The target is an antibiotic biosynthesis monooxygenase from Planctomycetota: MIHVLAQIIVKPGQKEKVLEEFLKIVDQVRAEPGCLEYGAAVEIPSGIPVQPPVRENVIHVIEKWESLEALQQHLQAAPLQTFLQQAGPSIEQIVASVLQPVGPSVY

The starting antibody Fv, with its heavy chain (HC) and light chain (LC) each numbered sequentially, is: VH: EVQLVQSGAEVKKPGASVKVSCKASGYTFTIYLMHWVRQAPGQGLEWIGGIAPNDGTTIYRRKFQGRVTMTADTSTSTVYMELSSLRSEDTAVYYCARLDLFSSAYWGQGTLVTVSS VL: DVQVTQSPSSLSASVGDRVTITCRSSQSIKKYYGMTPFSWYLHKPGKAPQLLIYEASKRASGVPDRFSGSGSGTDFTLTISSLQPEDFATYYCMQSWGAPTTFGQGTKVEIK

In silico complex, binder last:
């Protein structure tokens, strides 16, 4: 099992456009072979002292895949390509951490 | 082996429409976006748009919006591109292509569309 | 839209020459997942385009090592270290950052 923590860094004023395009493909990605979890999140002010200041230009993508092979196929699949074609002009960068979980998992 | 086989050459009059087919084999048709690219005589390559065969989602270049329609038939692993209101400047070789974002590209053999009076 | 401008538009060269083609993007080509969506194609009349380089610098399968790509951001280069008879063609760069995908206008490499 692989975890992915991705950040979509959007251009100023473009967050809602990018979220709109991302949400169009979420159900398709969740149906891809080996997808266990896939969704967007935004930062919120929590009042928790260790939280750094909220970044308005960041969309987090939280993902779980059965294998590195499933993730690699996802990166080439039509849902992601459609999103990148539509939203790419509004995006500054996409960075990701590809992670192996340590310890017991519910999956 | 990945193959993209296109329909044959077409000759059309201005104002008509043309529908070009592209049959895919050698891979799971519904996984990959299919692109359409053309080259007019003496010109470079021009992206027209693409289609996601799994659900029919399309992305068209703004220049072609309203004149182009792309469809996919998953039972035959075939994509179609229809271009309407043809003009002489639409004379070109039209290619379907699987342009994988990070690794590969596969192109059809091209379909010559000639628009003349 | 992201425009990509190639230089030169044409050149004449002899077999064995070193050839360099450049592309400049109107906007910085950003990375998706650490990968640069920028490619180089070879195109001959009557043939489909052939992928040479992907991710700015990686050779496609079956492409000879005389072809190399480099660059990032706005400036990208294709180099042919020793031109061969089969290399006389038109070369295109392509950005895939987002819609529309755009090609450079092409560089025609002709035999001297």
């Amino acid at each position: 099992m692989i975890h992915v923590l991705a950040q979509i860094i959007v251009k100023p004023g473009q967050k809602e456009k990018v979220l709109e395009e991302f949400l169009k493909i979420v159900d398709q990605v969740r149906a891809e072979p080996g997808c266990l979890e896939y969704g967007a999140a935004v930062e919120i002010p929590s009042g928790i002292p260790v939280q750094p200041p909220v970044r308005e230009n960041v969309i987090h993508v939280i993902e779980k895949w059965e294998s590195l092979e499933a993730l690699q196929q996802h990166l080439q699949a039509a849902p992601l390509q459609t999103f990148l074609q539509q939203a790419g002009p509004s995006i500054e960068q996409i960075v990701a951490s590809v992670l192996q979980p340590v310890g017991p998992s519910v999956y | 082996e990945v193959q993209l086989v296109q329909s044959g050459a077409e000759v059309k009059k201005p104002g008509a429409s043309v529908k070009v087919s592209c049959k895919a084999s050698g891979y799971t048709f519904t996984i990959y976006l299919m692109h359409w690219v053309r080259q007019a005589p003496g010109q470079g390559l021009e992206w027209i748009g693409g289609i996601a065969p799994n659900d029919g989602t399309t992305i068209y270049r703004r220049k072609f919006q309203g004149r182009v329609t792309m469809t996919a038939d998953t039972s035959t692993s075939t994509v179609y591109m229809e271009l309407s209101s043809l003009r002489s400047e639409d004379t070109a070789v039209y290619y379907c292509a699987r342009l994988d974002l990070f690794s590969s590209a596969y192109w059809g053999q091209g379909t010559l569309v000639t628009v003349s009076s | 839209d992201v425009q990509v401008t190639q230089s030169p538009s044409s050149l004449s060269a002899s077999v064995g020459d070193r050839v360099t083609i450049t592309c400049r993007s109107s906007q910085s080509i950003k990375k998706y997942y650490g990968m640069t969506p920028f490619s180089w194609y070879l195109h001959k009349p009557g043939k489909a385009p052939q992928l040479l380089i992907y991710e700015a610098s990686k050779r496609a399968s079956g492409v000879p090592d005389r072809f190399s790509g480099s660059g990032s951001g706005t400036d990208f280069t294709l180099t042919i270290s020793s031109l061969q008879p089969e290399d006389f063609a038109t070369y295109y760069c392509m950005q895939s950052w987002g819609a529309p995908t755009t090609f450079g206008q092409g560089t025609k490499v002709e035999i001297k």

All structures and binding outcomes here come from computation, not measurement.

Round 1 makes two changes, LC K30R and LC G98N. The lysine, in CDR-L1, forms a salt bridge with target E92, while the glycine, in CDR-L3, grazes target L84, Q85, G88 and P89. Predicted affinity falls, and the starting design stays. The variant has no reliable pose to inspect. Arginine keeps the positive charge, whereas asparagine adds a side chain beside a target helix, but either could be responsible.

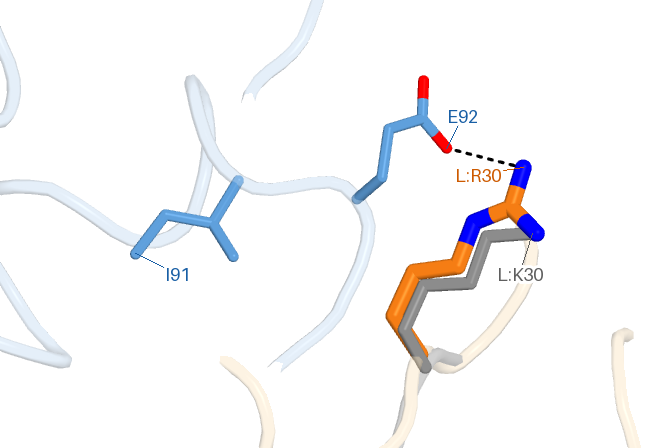
LC K30R near target I91 and E92, with the old side chain in gray, the new one in orange and target residues in blue. Only one of the repeated predictions is pictured each time, with dashes for its possible hydrogen bonds; the discussion ignores those that don't recur across predictions.

Round 2 tries HC L101Y in CDR-H3, where the leucine lightly brushes target Q81 and L84. Again predicted affinity falls, so the leucine remains. The complex cannot be modelled with confidence; one possibility is that the larger, more rigid tyrosine fits poorly against the helix.

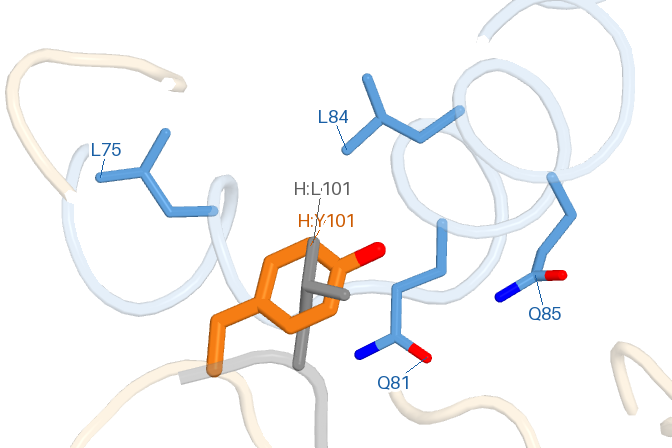
HC L101Y with target L75, Q81, L84 and Q85.

Round 3 pairs LC K31E with LC T101I. The lysine shares a backbone hydrogen bond with target I94, and the threonine, in CDR-L3, hydrogen-bonds to target Q85. Predicted affinity rises, and both changes are carried forward. In this model the glutamate only skims target I94 and the isoleucine only skims target Q85. The contacts therefore do not explain the gain, and neither change can be credited alone.

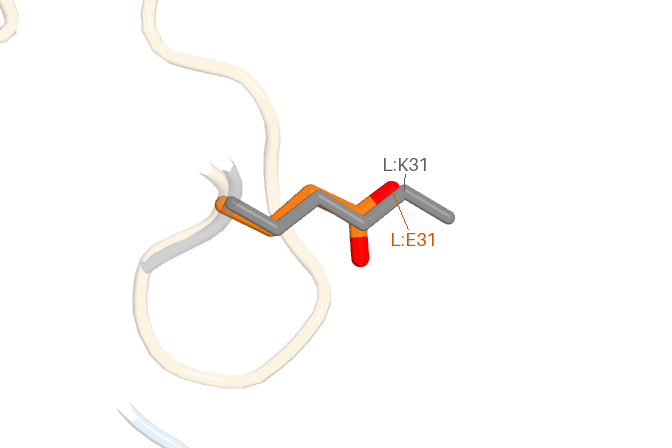
LC K31E, with no target residue close enough to be drawn.

Round 4 introduces LC W97Q, replacing a CDR-L3 tryptophan that rests against target G88 and P89. Predicted affinity rises sharply, making this the best design so far. The glutamine has only faint contact with target L84 and G88, while elsewhere HC Y32 gains a hydrogen bond to target Q73. Removing the bulky ring may let the whole antibody settle more favorably. A side chain can touch the target without being the best occupant of its position.

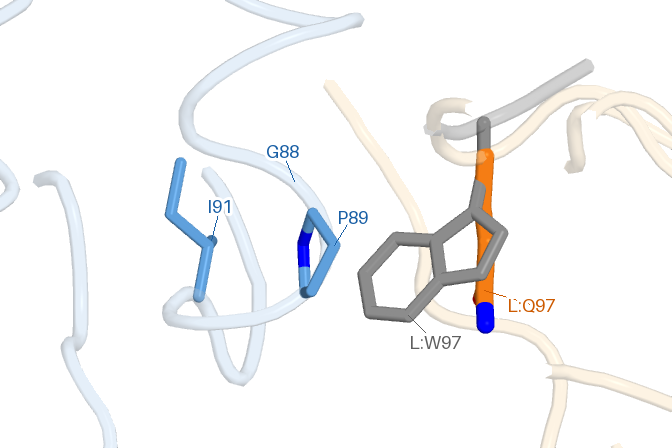
LC W97Q beside target G88, P89 and I91.

In round 5 the changes are HC F102R and LC G98E. The CDR-H3 phenylalanine lies against target L75, and the glycine just reaches target L84 and Q85. Predicted affinity holds about level, and the pair is not kept. The arginine now meets target Q76, the glutamate meets target G88 and P89, and LC S96 gains a backbone hydrogen bond to target Q85. These additions may offset the lost hydrophobic contact.

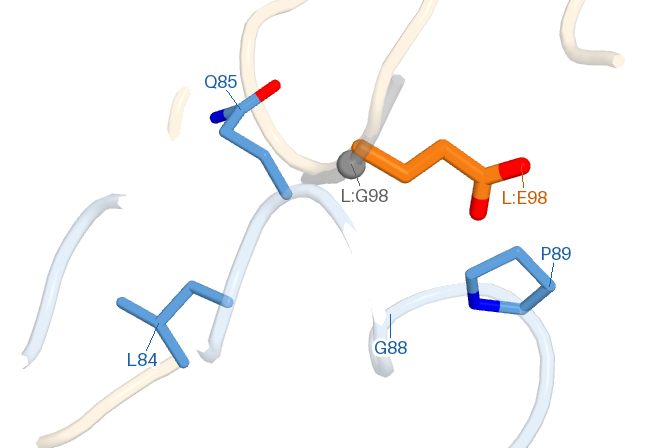
LC G98E with target L84, Q85, G88 and P89.

Round 6 alters neighbors in CDR-H2 with HC N54Q and HC D55S. Both original residues hydrogen-bond to target Q28. The result is a rise in predicted affinity, and both changes join the best design so far. The glutamine makes no stable contact and the serine hardly reaches target Q28, but the backbone hydrogen bond from LC S96 to target Q85 appears. Polar groups must shed water to pair up, so the bonds to target Q28 may have been worth little.

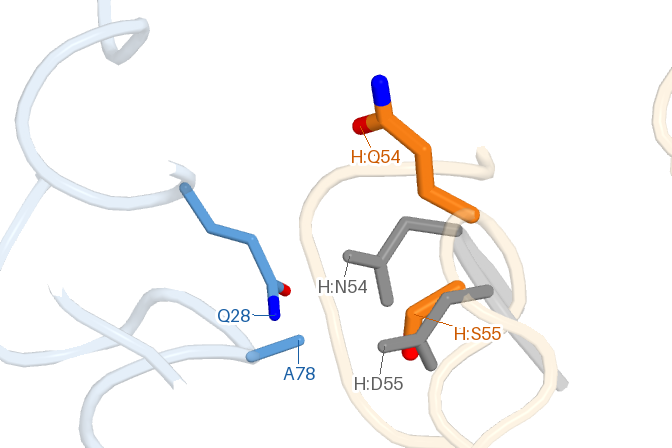
HC N54Q and HC D55S with target Q28 and A78.

Round 7 combines HC I59H with HC F102I. The CDR-H2 isoleucine sits against target Q85 and Q86, and in the best design so far the phenylalanine leans on target L84. Predicted affinity falls steeply, and both changes are dropped. The histidine contacts target T82, Q85 and Q86, hydrogen-bonding to the last, while HC I102 contacts target L75 and Q76, with a backbone hydrogen bond to the latter. LC S96 loses its bond to target Q85. The new bonds may not repay the cost of burying a polar histidine and giving up the aromatic ring.

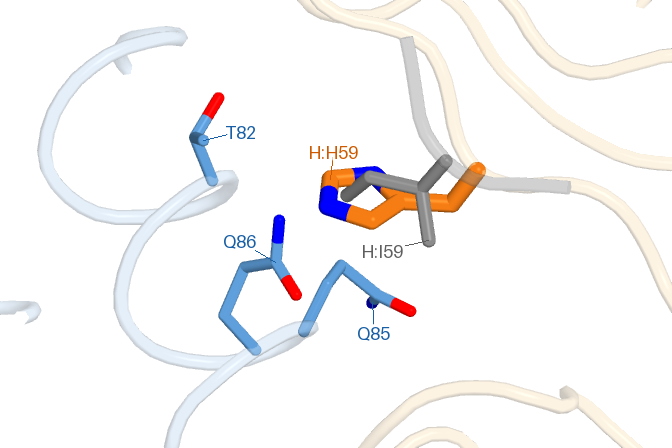
HC I59H alongside target T82, Q85 and Q86.

Round 8 tests HC F102L together with LC G34R. The phenylalanine contacts target L84, and the CDR-L1 glycine grazes target I94. A large fall in predicted affinity follows, and the pair is set aside. No dependable pose emerges. Arginine could crowd CDR-L1, or leucine could be a poor substitute for the ring, but the effects cannot be separated.

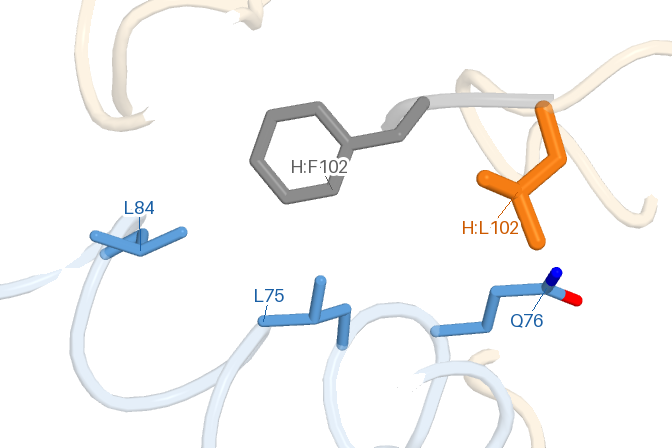
HC F102L laid onto the earlier design's pose, with target L75, Q76 and L84.

Round 9 makes the single change LC Y32L, at a CDR-L1 tyrosine nestled against target L84, I91 and I94. Predicted affinity falls, so the tyrosine stays. Of those partners, leucine keeps only I94. The loss also spreads: HC F102 leaves target L84, LC Y33 leaves target A96, and LC S96 no longer bonds to target Q85. Although leucine is hydrophobic, it seems too small to span this patch and support the surrounding contacts.

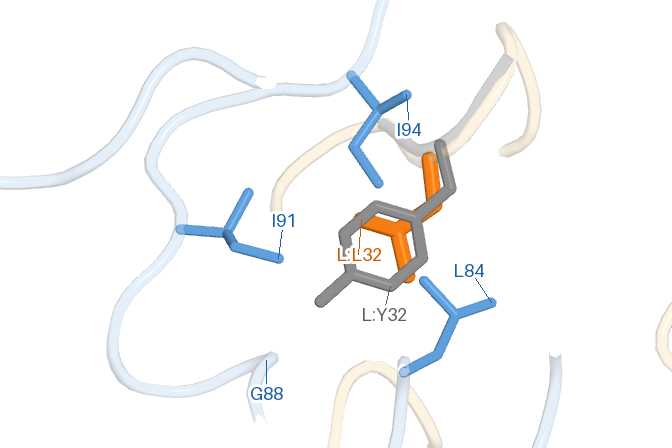
LC Y32L with target L84, G88, I91 and I94.

Round 10 turns to CDR-H1 with HC L33D, where the leucine presses against target A78 and Q81. Here predicted affinity falls a long way, and the leucine is retained. Aspartate still meets target A78 but no longer fits against target Q81. The likely cost is twofold: less nonpolar contact, and a charge placed where it is partly cut off from water.

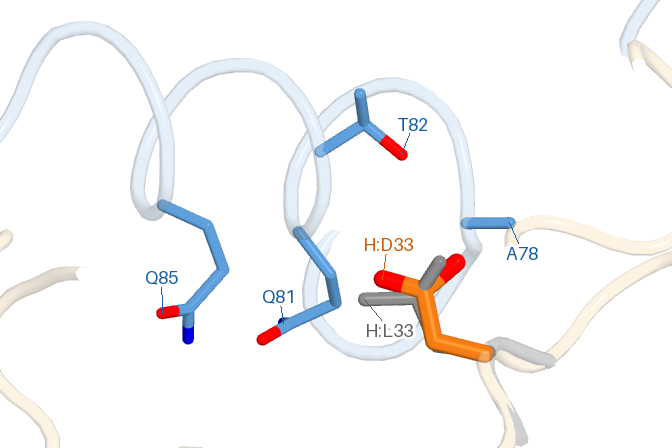
HC L33D near target A78, Q81, T82 and Q85.

Round 11 brings HC S103L and LC Y33R. The CDR-H3 serine only brushes target Q76. The CDR-L1 tyrosine contacts target L75, L80, I94 and A96, and its backbone hydrogen-bonds to that of target I94. Predicted affinity falls sharply, and neither change is kept. With no trustworthy pose, the cause is uncertain. A charged arginine would suit the tyrosine's hydrophobic surroundings poorly, though the leucine may contribute too.

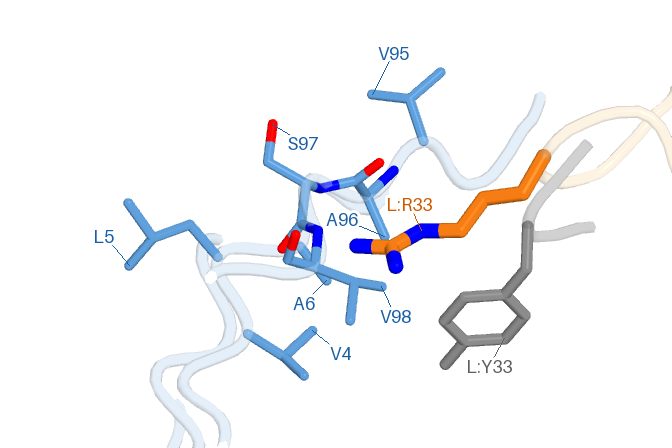
LC Y33R laid onto the earlier design's pose, with target V4, L5, A6 and V95 through V98.

Round 12 tries LC G98Y alone, at the glycine that skims target L84 and Q85. The fall in predicted affinity is large, and glycine stays. The variant cannot be placed on the target with confidence. Glutamate was tolerated here in round 5, alongside another change, so the trouble is more plausibly the bulk of the ring than a strict need for glycine.

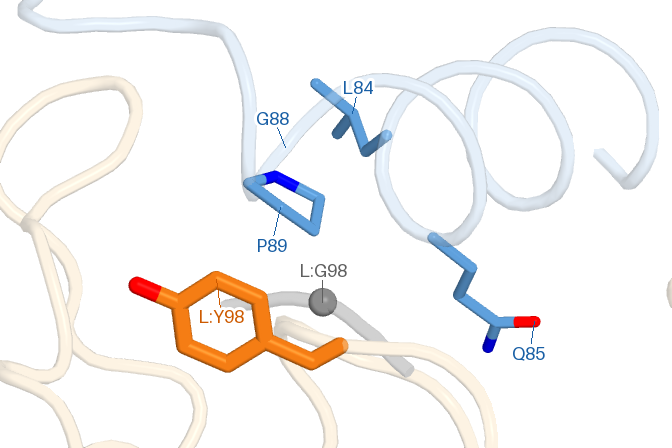
LC G98Y beside target L84, Q85, G88 and P89.

Round 13 couples HC S103R with LC I101F. The serine has slight contact with target Q76, and the isoleucine by now rests against target Q85. This pair lowers predicted affinity and is not carried forward. The arginine merely grazes target Q72 and Q76. The phenylalanine still contacts target Q85, but LC S96 and LC A99 each lose a backbone hydrogen bond to that residue. The larger ring may disturb how CDR-L3 holds this glutamine, although a role for the arginine is not excluded.

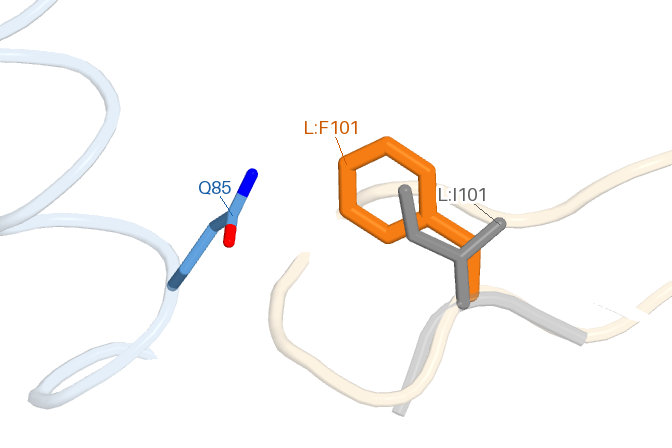
LC I101F next to target Q85.

Round 14 makes HC S103N and LC K30V, replacing the serine near target Q76 and the lysine that forms a salt bridge with target E92. Predicted affinity is essentially unchanged, so the best design so far stands. Asparagine touches target Q76 as lightly as serine does, and valine lies against target I91 and E92. The HC F102 contact with target L84 and the LC S96 bond to target Q85 both disappear. Neither these nor the salt bridge seem indispensable, perhaps because the valine's packing compensates.

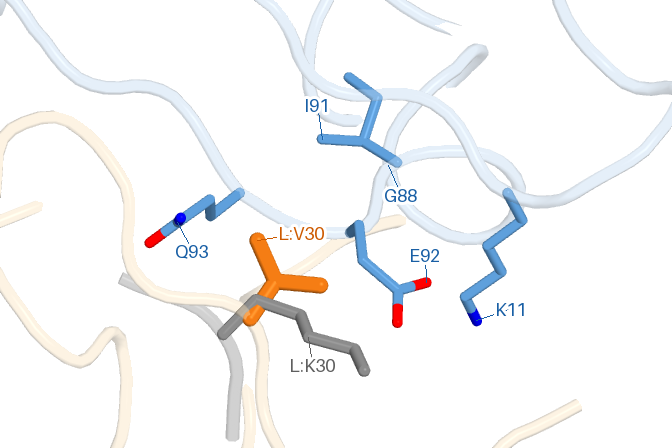
LC K30V with target K11, G88, I91, E92 and Q93.

Round 15 applies LC Y33V to the tyrosine that spans target L75, L80, I94 and A96 and pairs with the backbone of target I94. Predicted affinity falls steeply, and the change is discarded. Valine preserves the backbone hydrogen bond but loses the side-chain packing, and HC F102 comes away from target L84. This suggests that the position's value lies largely in the ring, which reaches across hydrophobic residues from both helix and strand.

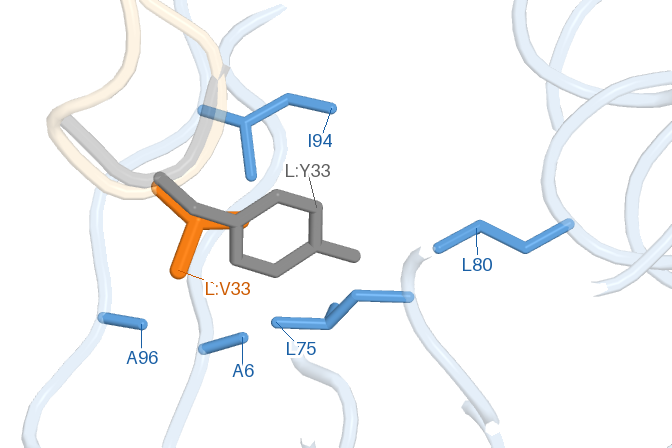
LC Y33V with target A6, L75, L80, I94 and A96.

Round 16 changes CDR-L3 with LC S96Y and LC G98Q. The serine makes a backbone hydrogen bond to target Q85, and the glycine lightly touches target L84 and Q85. Predicted affinity falls by a wide margin, and neither change is adopted. Tyrosine keeps the backbone bond and glutamine gains contact with target P89, while HC F102 loses target L84. Added bulk may strain the loop, but the contacts alone do not explain so large a fall.

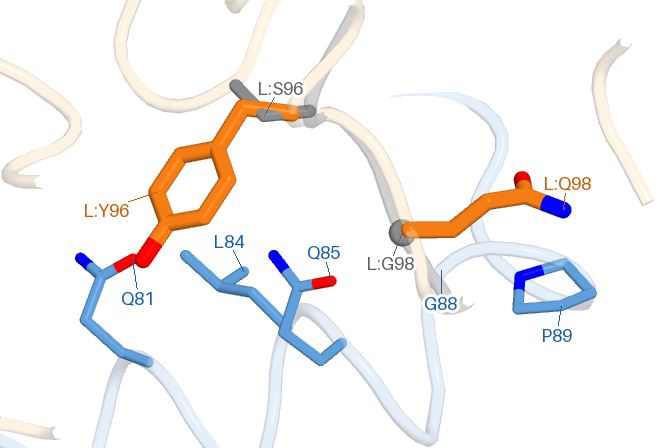
LC G98Q and LC S96Y with target Q81, L84, Q85, G88 and P89.

The best design overall is the one from round 6, carrying HC N54Q and D55S with LC K31E, W97Q and T101I. Its predicted affinity is far above that of the start, and its interface is modelled with confidence.

Its sequence is: VH: EVQLVQSGAEVKKPGASVKVSCKASGYTFTIYLMHWVRQAPGQGLEWIGGIAPQSGTTIYRRKFQGRVTMTADTSTSTVYMELSSLRSEDTAVYYCARLDLFSSAYWGQGTLVTVSS VL: DVQVTQSPSSLSASVGDRVTITCRSSQSIKEYYGMTPFSWYLHKPGKAPQLLIYEASKRASGVPDRFSGSGSGTDFTLTISSLQPEDFATYYCMQSQGAPITFGQGTKVEIK

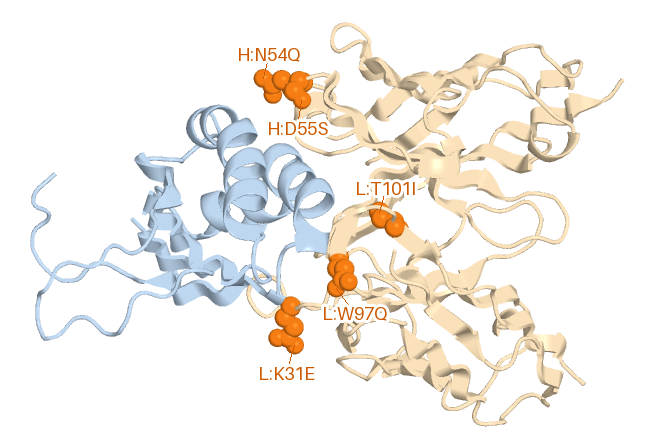
The whole final complex, with the target in pale blue, the binder in pale orange and the side chains that differ from the start as orange spheres.

Against this target, the predictions favor aromatic side chains in CDR-L1 over the hydrophobic surface formed by target L75, L80, L84, I91, I94 and A96. Tyrosine does better than the smaller aliphatic replacement at LC 32, and far better at LC 33. Backbone hydrogen bonds from LC E31 and Y33 to target I94 tie this loop to the target's strand in the final model. Beside target Q81, the predictions prefer leucine to aspartate at HC 33 and to tyrosine at HC 101. HC I59 and F102 are reasonable to keep, although they are only changed in pairs, and one pair with arginine at HC 102 is tolerated.

Around target Q85, the predictions favor a compact CDR-L3, with backbone hydrogen bonds from LC S96 and A99 and packing from LC I101. Glutamine is strongly preferred to tryptophan at LC 97, as is glycine to tyrosine at LC 98. The hydrogen bonds to target Q28 and the salt bridge to target E92 appear optional. What the predictions discourage is shrinking the CDR-L1 rings, putting charge into nonpolar contacts, and adding aromatic bulk to CDR-L3.